# Fitting a minibinder to a Brumimicrobium NADH oxidase

A helical methionine, flexible and hydrophobic, is the most distinctive residue of this site on the NADH oxidase from Brumimicrobium. It shares the surface with aromatic rings, small nonpolar side chains and charges of both signs.

Target sequence: MKEITVQELEKAINSKTEFTLLDVRENYEYKIGHLNCVHIPMAEIPNRAEELDNDKMTYVMCKTGKRAAAVANFLATNFKFNEIAVVCGGVEAYANEIDQSIEV

Starting minibinder, 91 residues: SKKEREFLRQLHDALGRQIKELERLQKTAKDPEEVRRVARPMRRQEKRLLKEIAKKRSSKRAPRIQLTKEDFVVLAVAMTVQEALEEARRQ

The predicted pose of the binder on its target:
């Protein structure tokens, strides 16, 4: 499974390259703090995957990366996502290393 | 591949931990049957993941693991419950 670092994600955000950022955490986790992104809780992904553009680069994040890896594999194998990667360390790493204003 | 087998092993370990934790909570829960209802499909999924991990070991060209929508939802619930329980313990 392809992975990117939070530093690489920051660069992608700042360069305005075209991609989808997908947060798969639960609603209560998302409300605590989140990036500007698409939010679909992990269990809803099978029924909501068609809301996503499978031709765009998609970066998947959760709190620490474990849930994101499962989602990325599922989207790649069941919905033909061609360009998909997991954000290493998830929202927690991004908050700690890039933007400490984000609560986790 | 080696990375795919490690991913599957991590999923299995996460699901196993959630099952054990649900079983522990069942002993003190006010509604133990609710806990069993959640745990039963998780146990079935754990067994399926073990079979898939064994297939990957015996095949040099094993394909990516494809979960059905149903199996993925069970996995999602298991992983979500595990993280919620860990969150509650930090309080």
């Amino acid at each position: 499974m392809k992975e990117i670092t939070v530093q690489e994600l920051e660069k992608a955000i700042n360069s305005k390259t075209e991609f989808t950022l997908l947060d798969v955490r639960e609603n209560y986790e998302y409300k605590i703090g989140h990036l500007n992104c698409v939010h679909i809780p992990m269990a809803e992904i099978p029924n909501r995957a068609e809301e996503l553009d499978n031709d765009k680069m998609t970066y998947v994040m959760c709190k620490t990366g474990k849930r994101a890896a499962a989602v990325a594999n599922f989207l790649a194998t069941n919905f033909k996502f061609n360009e998909i990667a997991v954000v290493c360390g998830g929202v927690e790493a991004y908050a700690n290393e890039i933007d400490q204003s984000i609560e986790v | 591949s080696k990375k795919e087998r490690e991913f599957l092993r991590q999923l299995h370990d996460a699901l196993g931990r959630q099952i054990k934790e649900l079983e522990r909570l069942q002993k003190t829960a006010k509604d133990p049957e609710e806990v069993r209802r959640v745990a039963r499909p998780m146990r079935r999924q754990e067994k399926r993941l073990l079979k898939e991990i064994a297939k990957k070991r015996s095949s040099k060209r094993a394909p990516r693991i494809q979960l059905t929508k149903e199996d993925f939802v069970v996995l999602a619930v298991a992983m979500t419950v595990q993280e919620a329980l860990e969150e509650a313990r930090r309080q």

All structures and binding effects described here were predicted by computer, and none was measured. At each step, a script mutated the current lead, meaning the best design so far. The starting design could not be placed on the target with confidence.

## 1. Met79Trp

Binder Met79, in helix 3, had no assignable contacts. Here Met79Trp lowered predicted binding and was dropped. The variant's placement was also uncertain, so no contact explained the loss.

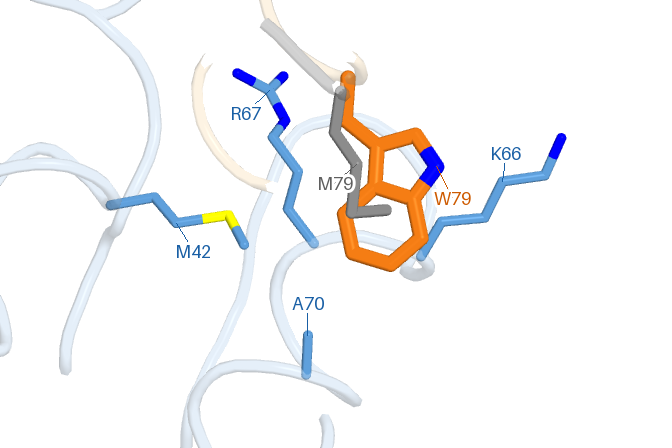
Met79Trp, with the old side chain in gray, the new one in orange, and target Met42, Lys66, Arg67 and Ala70 in blue. Each close-up shows one of several predicted models, with close polar atoms joined by dashes; only those that persist from model to model count as bonds in the text.

## 2. His12Lys

Binder His12, in helix 1, had no known partner. Introduced into the current lead, His12Lys produced essentially no change in predicted binding. The pose stayed unresolved, and histidine remained.

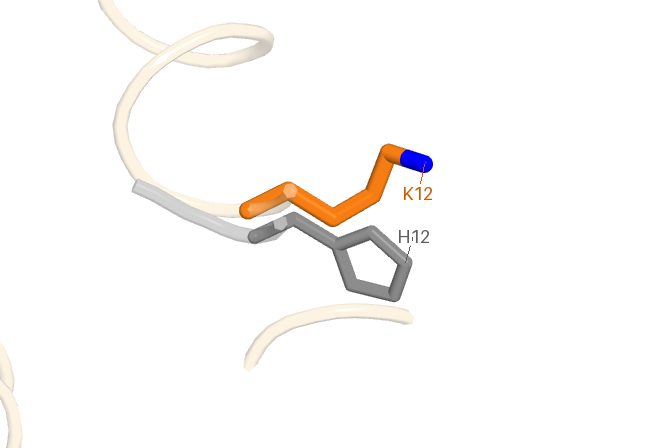
His12Lys, with the old binder laid onto the new pose and no target residue close enough to draw.

## 3. Phe7Leu

Binder Phe7, also in helix 1, likewise lacked defined contacts. What Phe7Leu did to modelled binding was leave it about as it was. Removing the ring did not settle the pose, and the mutation was set aside.

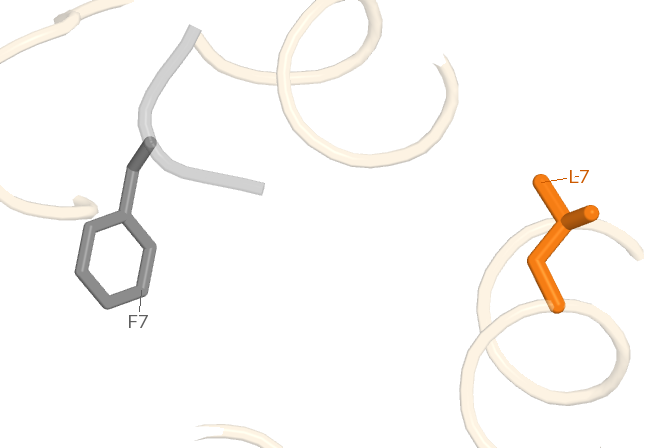
Phe7Leu, with the old binder laid onto the new pose and no target residue nearby.

## 4. Phe7Tyr

Phe7Tyr added a hydroxyl to the same binder ring. Its expected effect on affinity was negligible. Placement remained uncertain, and phenylalanine stayed.

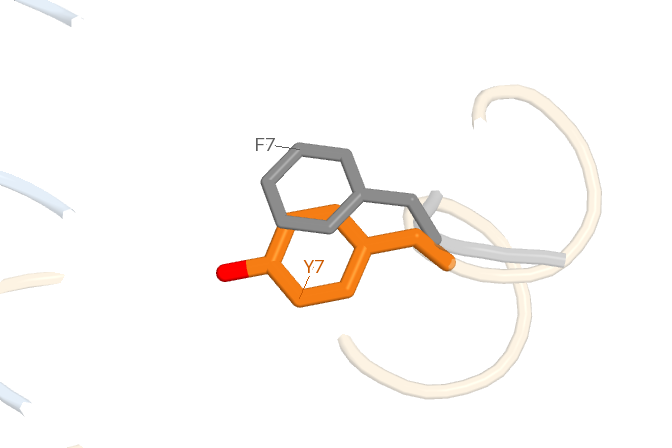
Phe7Tyr, with the old binder overlaid on the new pose and no target residue in range.

## 5. Thr80Leu

Binder Thr80, in helix 3, had no reliable contacts. Grafting Thr80Leu onto the current lead left its predicted grip about the same. The more hydrophobic side chain yielded no clear pose and was not adopted.

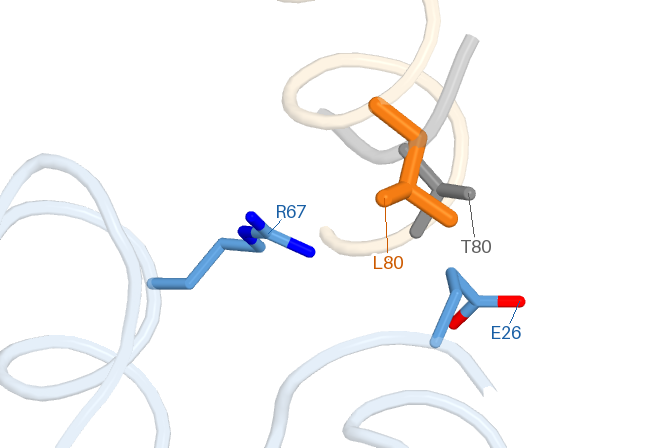
Thr80Leu beside target Glu26 and Arg67.

## 6. Lys69Ile/Phe72Val

This pair removed a charge and a ring from binder helix 3, neither with known partners. Here Lys69Ile/Phe72Val lowered computed binding and was discarded. The pose remained unclear, and neither mutation could be singled out.

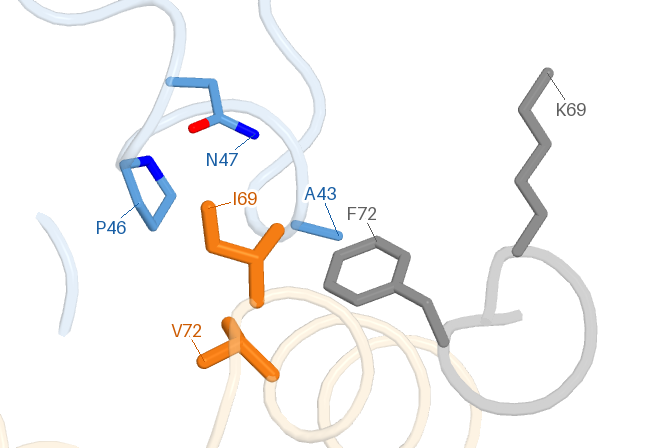
Lys69Ile/Phe72Val near target Ala43, Pro46 and Asn47, with the old binder laid onto the new pose.

## 7. Glu23Arg

Binder Glu23, in helix 1, had no established contacts. Introduced into the current lead, the charge reversal Glu23Arg produced a predicted gain in binding and was carried forward. The binder now had a credible pose, with Arg23 against target Tyr28. Arginine's long chain and flat, cationic tip suit aromatic rings, which may explain the gain.

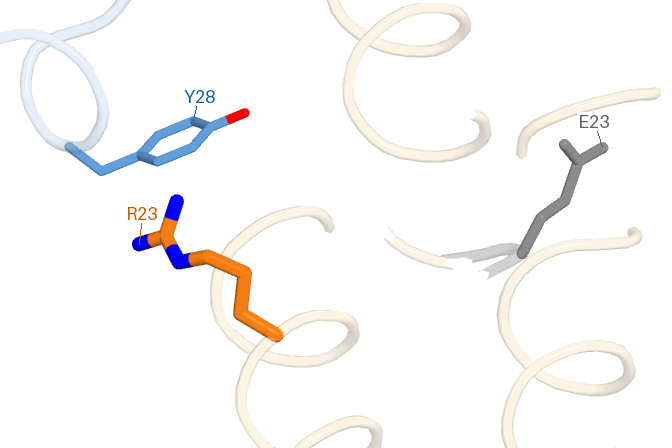
Glu23Arg beside target Tyr28, with the old binder laid onto the new pose.

## 8. His12Lys

Binder His12 now hydrogen-bonded to target Glu26 and rested against Ala43. What His12Lys did to predicted binding was weaken it, so histidine stayed. Lysine held no lasting target contact. The swap probably mattered more than in step 2 because there was now a defined interaction to lose.

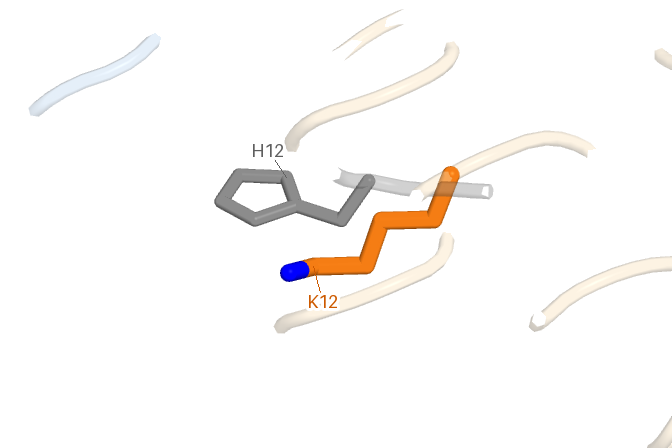
His12Lys, with the old binder overlaid on the new pose and no target residue near enough to show.

## 9. Ala76Trp

Binder Ala76, in helix 3, nestled against target Met42 and Ala43. The predicted effect of Ala76Trp on affinity was severely detrimental, and it was rejected. The variant could not be placed reliably, presumably because an indole did not fit where a methyl group had.

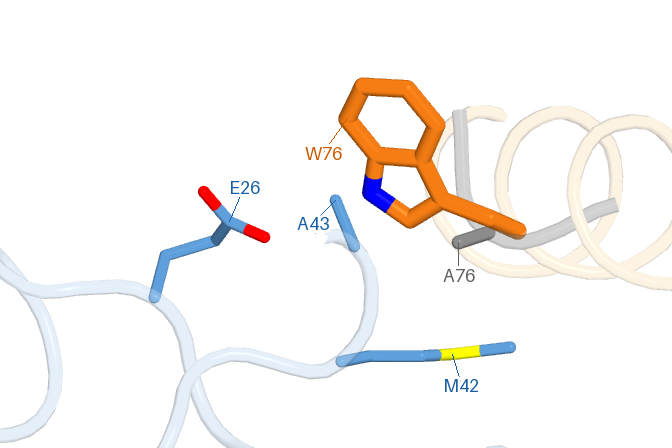
Ala76Trp with target Glu26, Met42 and Ala43.

## 10. Leu75Asn

Binder Leu75, in helix 3, leaned on target Met42. Grafting Leu75Asn onto the current lead loosened its modelled grip, and leucine was retained. The pose became uncertain, suggesting that this lead relied on the hydrophobic contact.

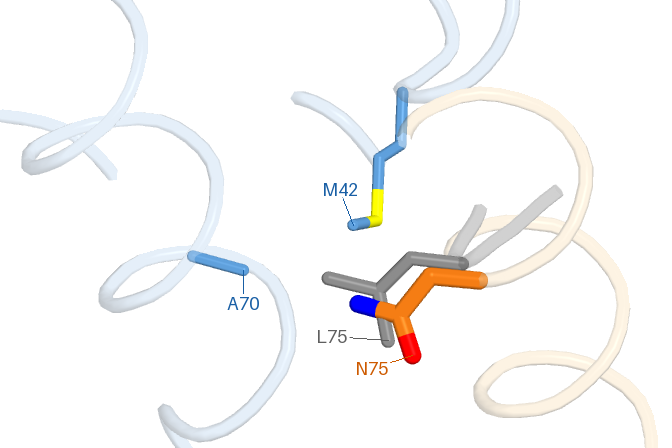
Leu75Asn with target Met42 and Ala70.

## 11. Arg23Gln

Binder Arg23 lay against target Tyr28. Here Arg23Gln lowered predicted binding and was dropped. Glutamine only grazed the ring, and binder Ile19 lost its contact there too. Like the original glutamate, glutamine may have lacked the reach or positive charge to engage the tyrosine.

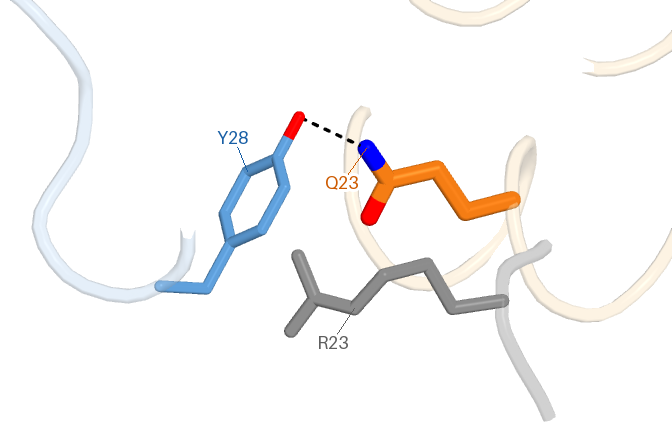
Arg23Gln beside target Tyr28.

## 12. Met79Phe

Binder Met79 fitted among target Met42, Lys66 and Arg67. Introduced into the current lead, Met79Phe produced a large loss in computed binding and was discarded. No dependable pose remained. Together with the tryptophan of step 1, this suggested that rigid rings could not replace a flexible chain here.

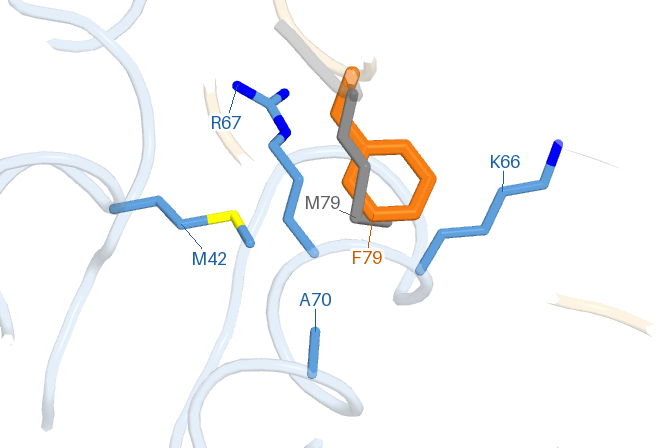
Met79Phe among target Met42, Lys66, Arg67 and Ala70.

## 13. Thr80Tyr

Binder Thr80 touched target Glu26. What Thr80Tyr did to modelled binding was weaken it, and the current lead stood. Placement became doubtful, perhaps because the ring was too bulky for this spot.

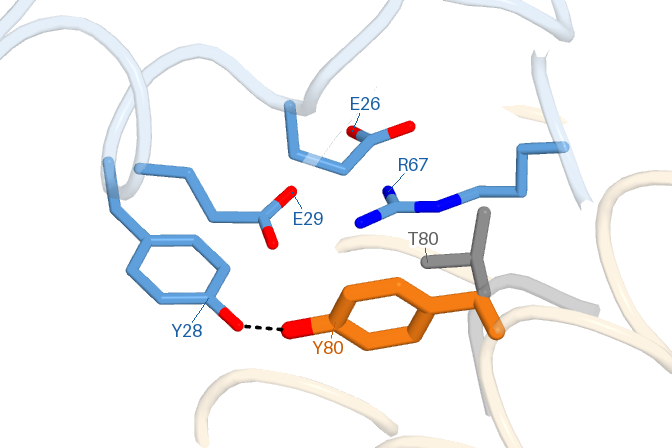
Thr80Tyr with target Glu26, Tyr28, Glu29 and Arg67.

## 14. Glu83Asp

Binder Glu83, in helix 3, contacted target Arg67 and sat near the like-charged Glu29. The expected effect of Glu83Asp on affinity was detrimental, so glutamate stayed. The variant had no clear pose. Aspartate keeps the charge but is one carbon shorter, so reach probably mattered.

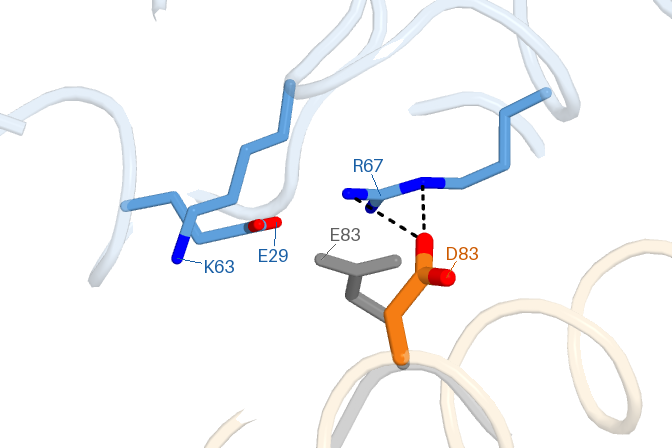
Glu83Asp with target Glu29, Lys63 and Arg67.

## 15. Thr68Arg/Thr80Leu

In binder helix 3, Thr68 brushed target Phe74 and Thr80 touched target Glu26. Grafting Thr68Arg/Thr80Leu onto the current lead improved its predicted grip, and both were carried forward.

Arg68 still only brushed Phe74, while Leu80 reached target Arg67 as well as Glu26. Binder Arg23 gained a hydrogen bond to target Tyr28, binder Lys69 gained another to the target's Pro46 backbone, and binder Met79 met target Ala70. Binder Ile19 left Tyr28, and binder Arg90 no longer sat near the like-charged target Lys63. Leucine may have added packing without tyrosine's bulk, but it had been neutral alone in step 5, before a pose emerged, so neither mutation could take sole credit.

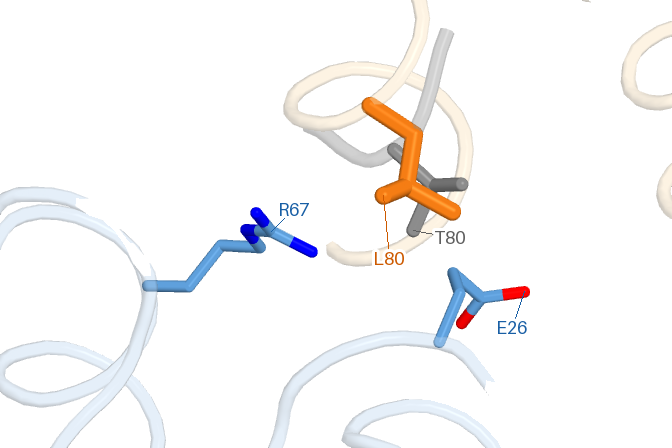
Thr80Leu with target Glu26 and Arg67.

## 16. Leu75Asn

Binder Leu75 now only skimmed target Met42 and Ala70. Here Leu75Asn raised predicted binding greatly and joined the current lead.

Asn75 itself made no stable target contact. However, binder Arg5 and Leu8 settled against target Asn47, with Arg5 adding a backbone hydrogen bond. Hydrogen bonds from binder Arg23, Leu67 and Lys69 to target Tyr28, Asn78 and Pro46, respectively, disappeared. Leucine seemingly contributed less than in step 10, so replacing it may have let the binder shift, although the contacts did not fully explain so large a gain.

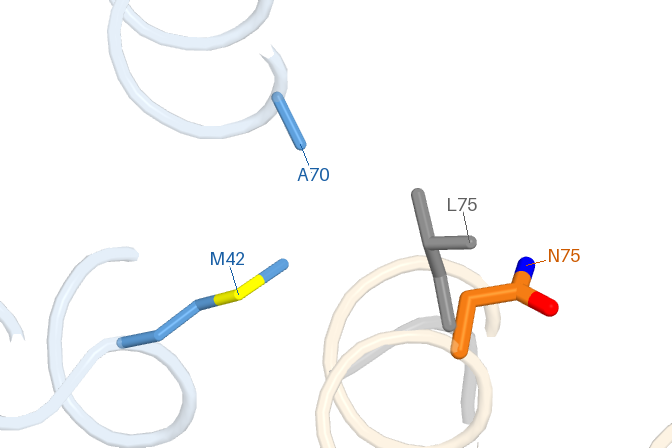
Leu75Asn beside target Met42 and Ala70.

## 17. His12Lys

Binder His12 hydrogen-bonded to target Glu26 and lay against Ala43 and Glu44. Introduced into the current lead, His12Lys produced a steep loss in predicted binding and was rejected.

Lysine formed a salt bridge with Glu26 and still touched Ala43, but not Glu44. The contacts with target Asn47 vanished, while binder Arg23 regained its hydrogen bond to target Tyr28 but approached the like-charged Arg67. Histidine's ring probably positioned helix 1 in a way that a salt bridge could not.

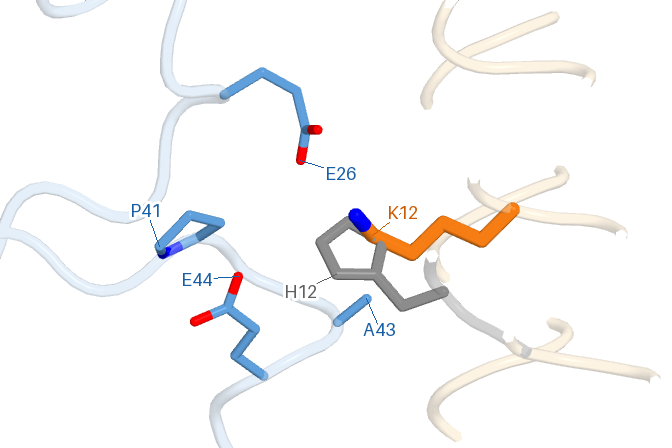
His12Lys with target Glu26, Pro41, Ala43 and Glu44.

## 18. Pro63Val

Binder Pro63, in a loop, had no persistent target contact. What Pro63Val did to computed binding was leave it roughly as it was, so proline stayed. Valine found no partner either. Binder Gln26 and Val73 gained contacts with target Tyr28 and Pro46, respectively, possibly offsetting the loss of those with target Asn47.

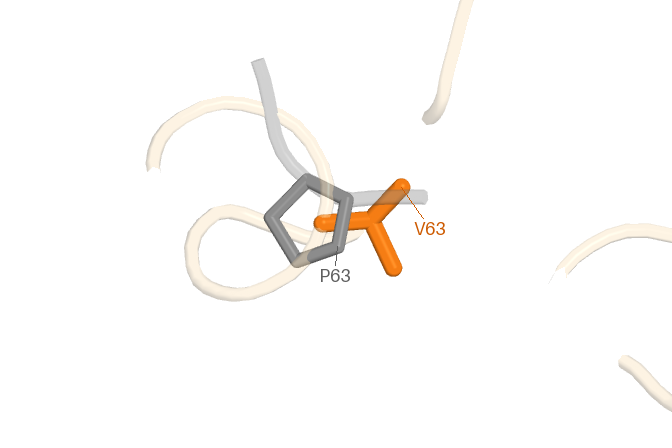
Pro63Val, with no target residue close enough to draw.

## 19. Met42Gln

The binder's own Met42, in helix 2, made no sustained contact with the target. The predicted effect of Met42Gln on affinity was strongly detrimental, and it was dropped. The pose became unreliable. Interface contacts did not explain this, though the methionine may have supported the binder's fold.

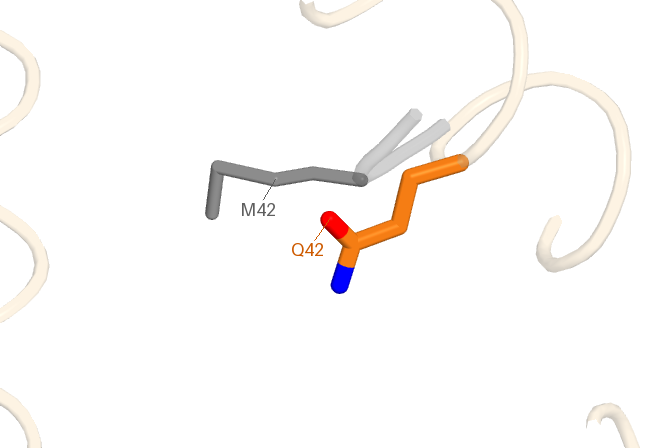
Binder Met42Gln, with the variant laid onto the earlier design's pose and no target residue nearby.

## The resulting design

The best design came from step 16 and carried Glu23Arg/Thr68Arg/Leu75Asn/Thr80Leu. It was predicted to bind far better than the start, with a confidently modelled interface.

Final sequence: SKKEREFLRQLHDALGRQIKELRRLQKTAKDPEEVRRVARPMRRQEKRLLKEIAKKRSSKRAPRIQLRKEDFVVNAVAMLVQEALEEARRQ

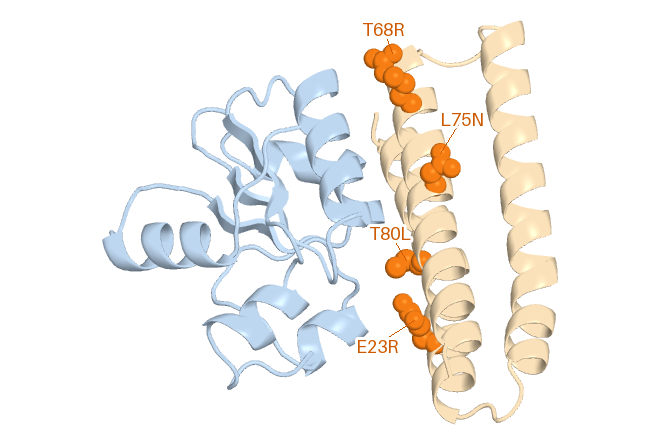
The final complex, with the target in pale blue, the binder in pale orange and side chains that differ from the start as orange spheres.

## What this target wants from a binder

The predictions favored a nonpolar face on binder helix 3 covering target Met42. It combined a small Ala76, a flexible Met79 and an aromatic Phe72, which also touched target Pro46, Ala70, Val71 and Phe74 but was never mutated alone. Beside these, the binder's aliphatic Leu80 met target Glu26 and Arg67. Long charged side chains flanked this face: binder Glu83 and Glu87 formed salt bridges with target Arg67 and Lys63, respectively, and binder Arg68 hydrogen-bonded to target Asn78.

On helix 1, the models favored histidine at position 12 for target Glu26 and arginine at 23 for target Tyr28, with binder Arg5 and Leu8 against target Asn47.

They disfavored aromatic rings at binder positions 76, 79 and 80, shorter side chains at 23 and 83, lysine at 12 and glutamine at 42. Asparagine at 75 was favored only once Thr68Arg/Thr80Leu was present, so a rejected mutation can deserve another test after the interface changes.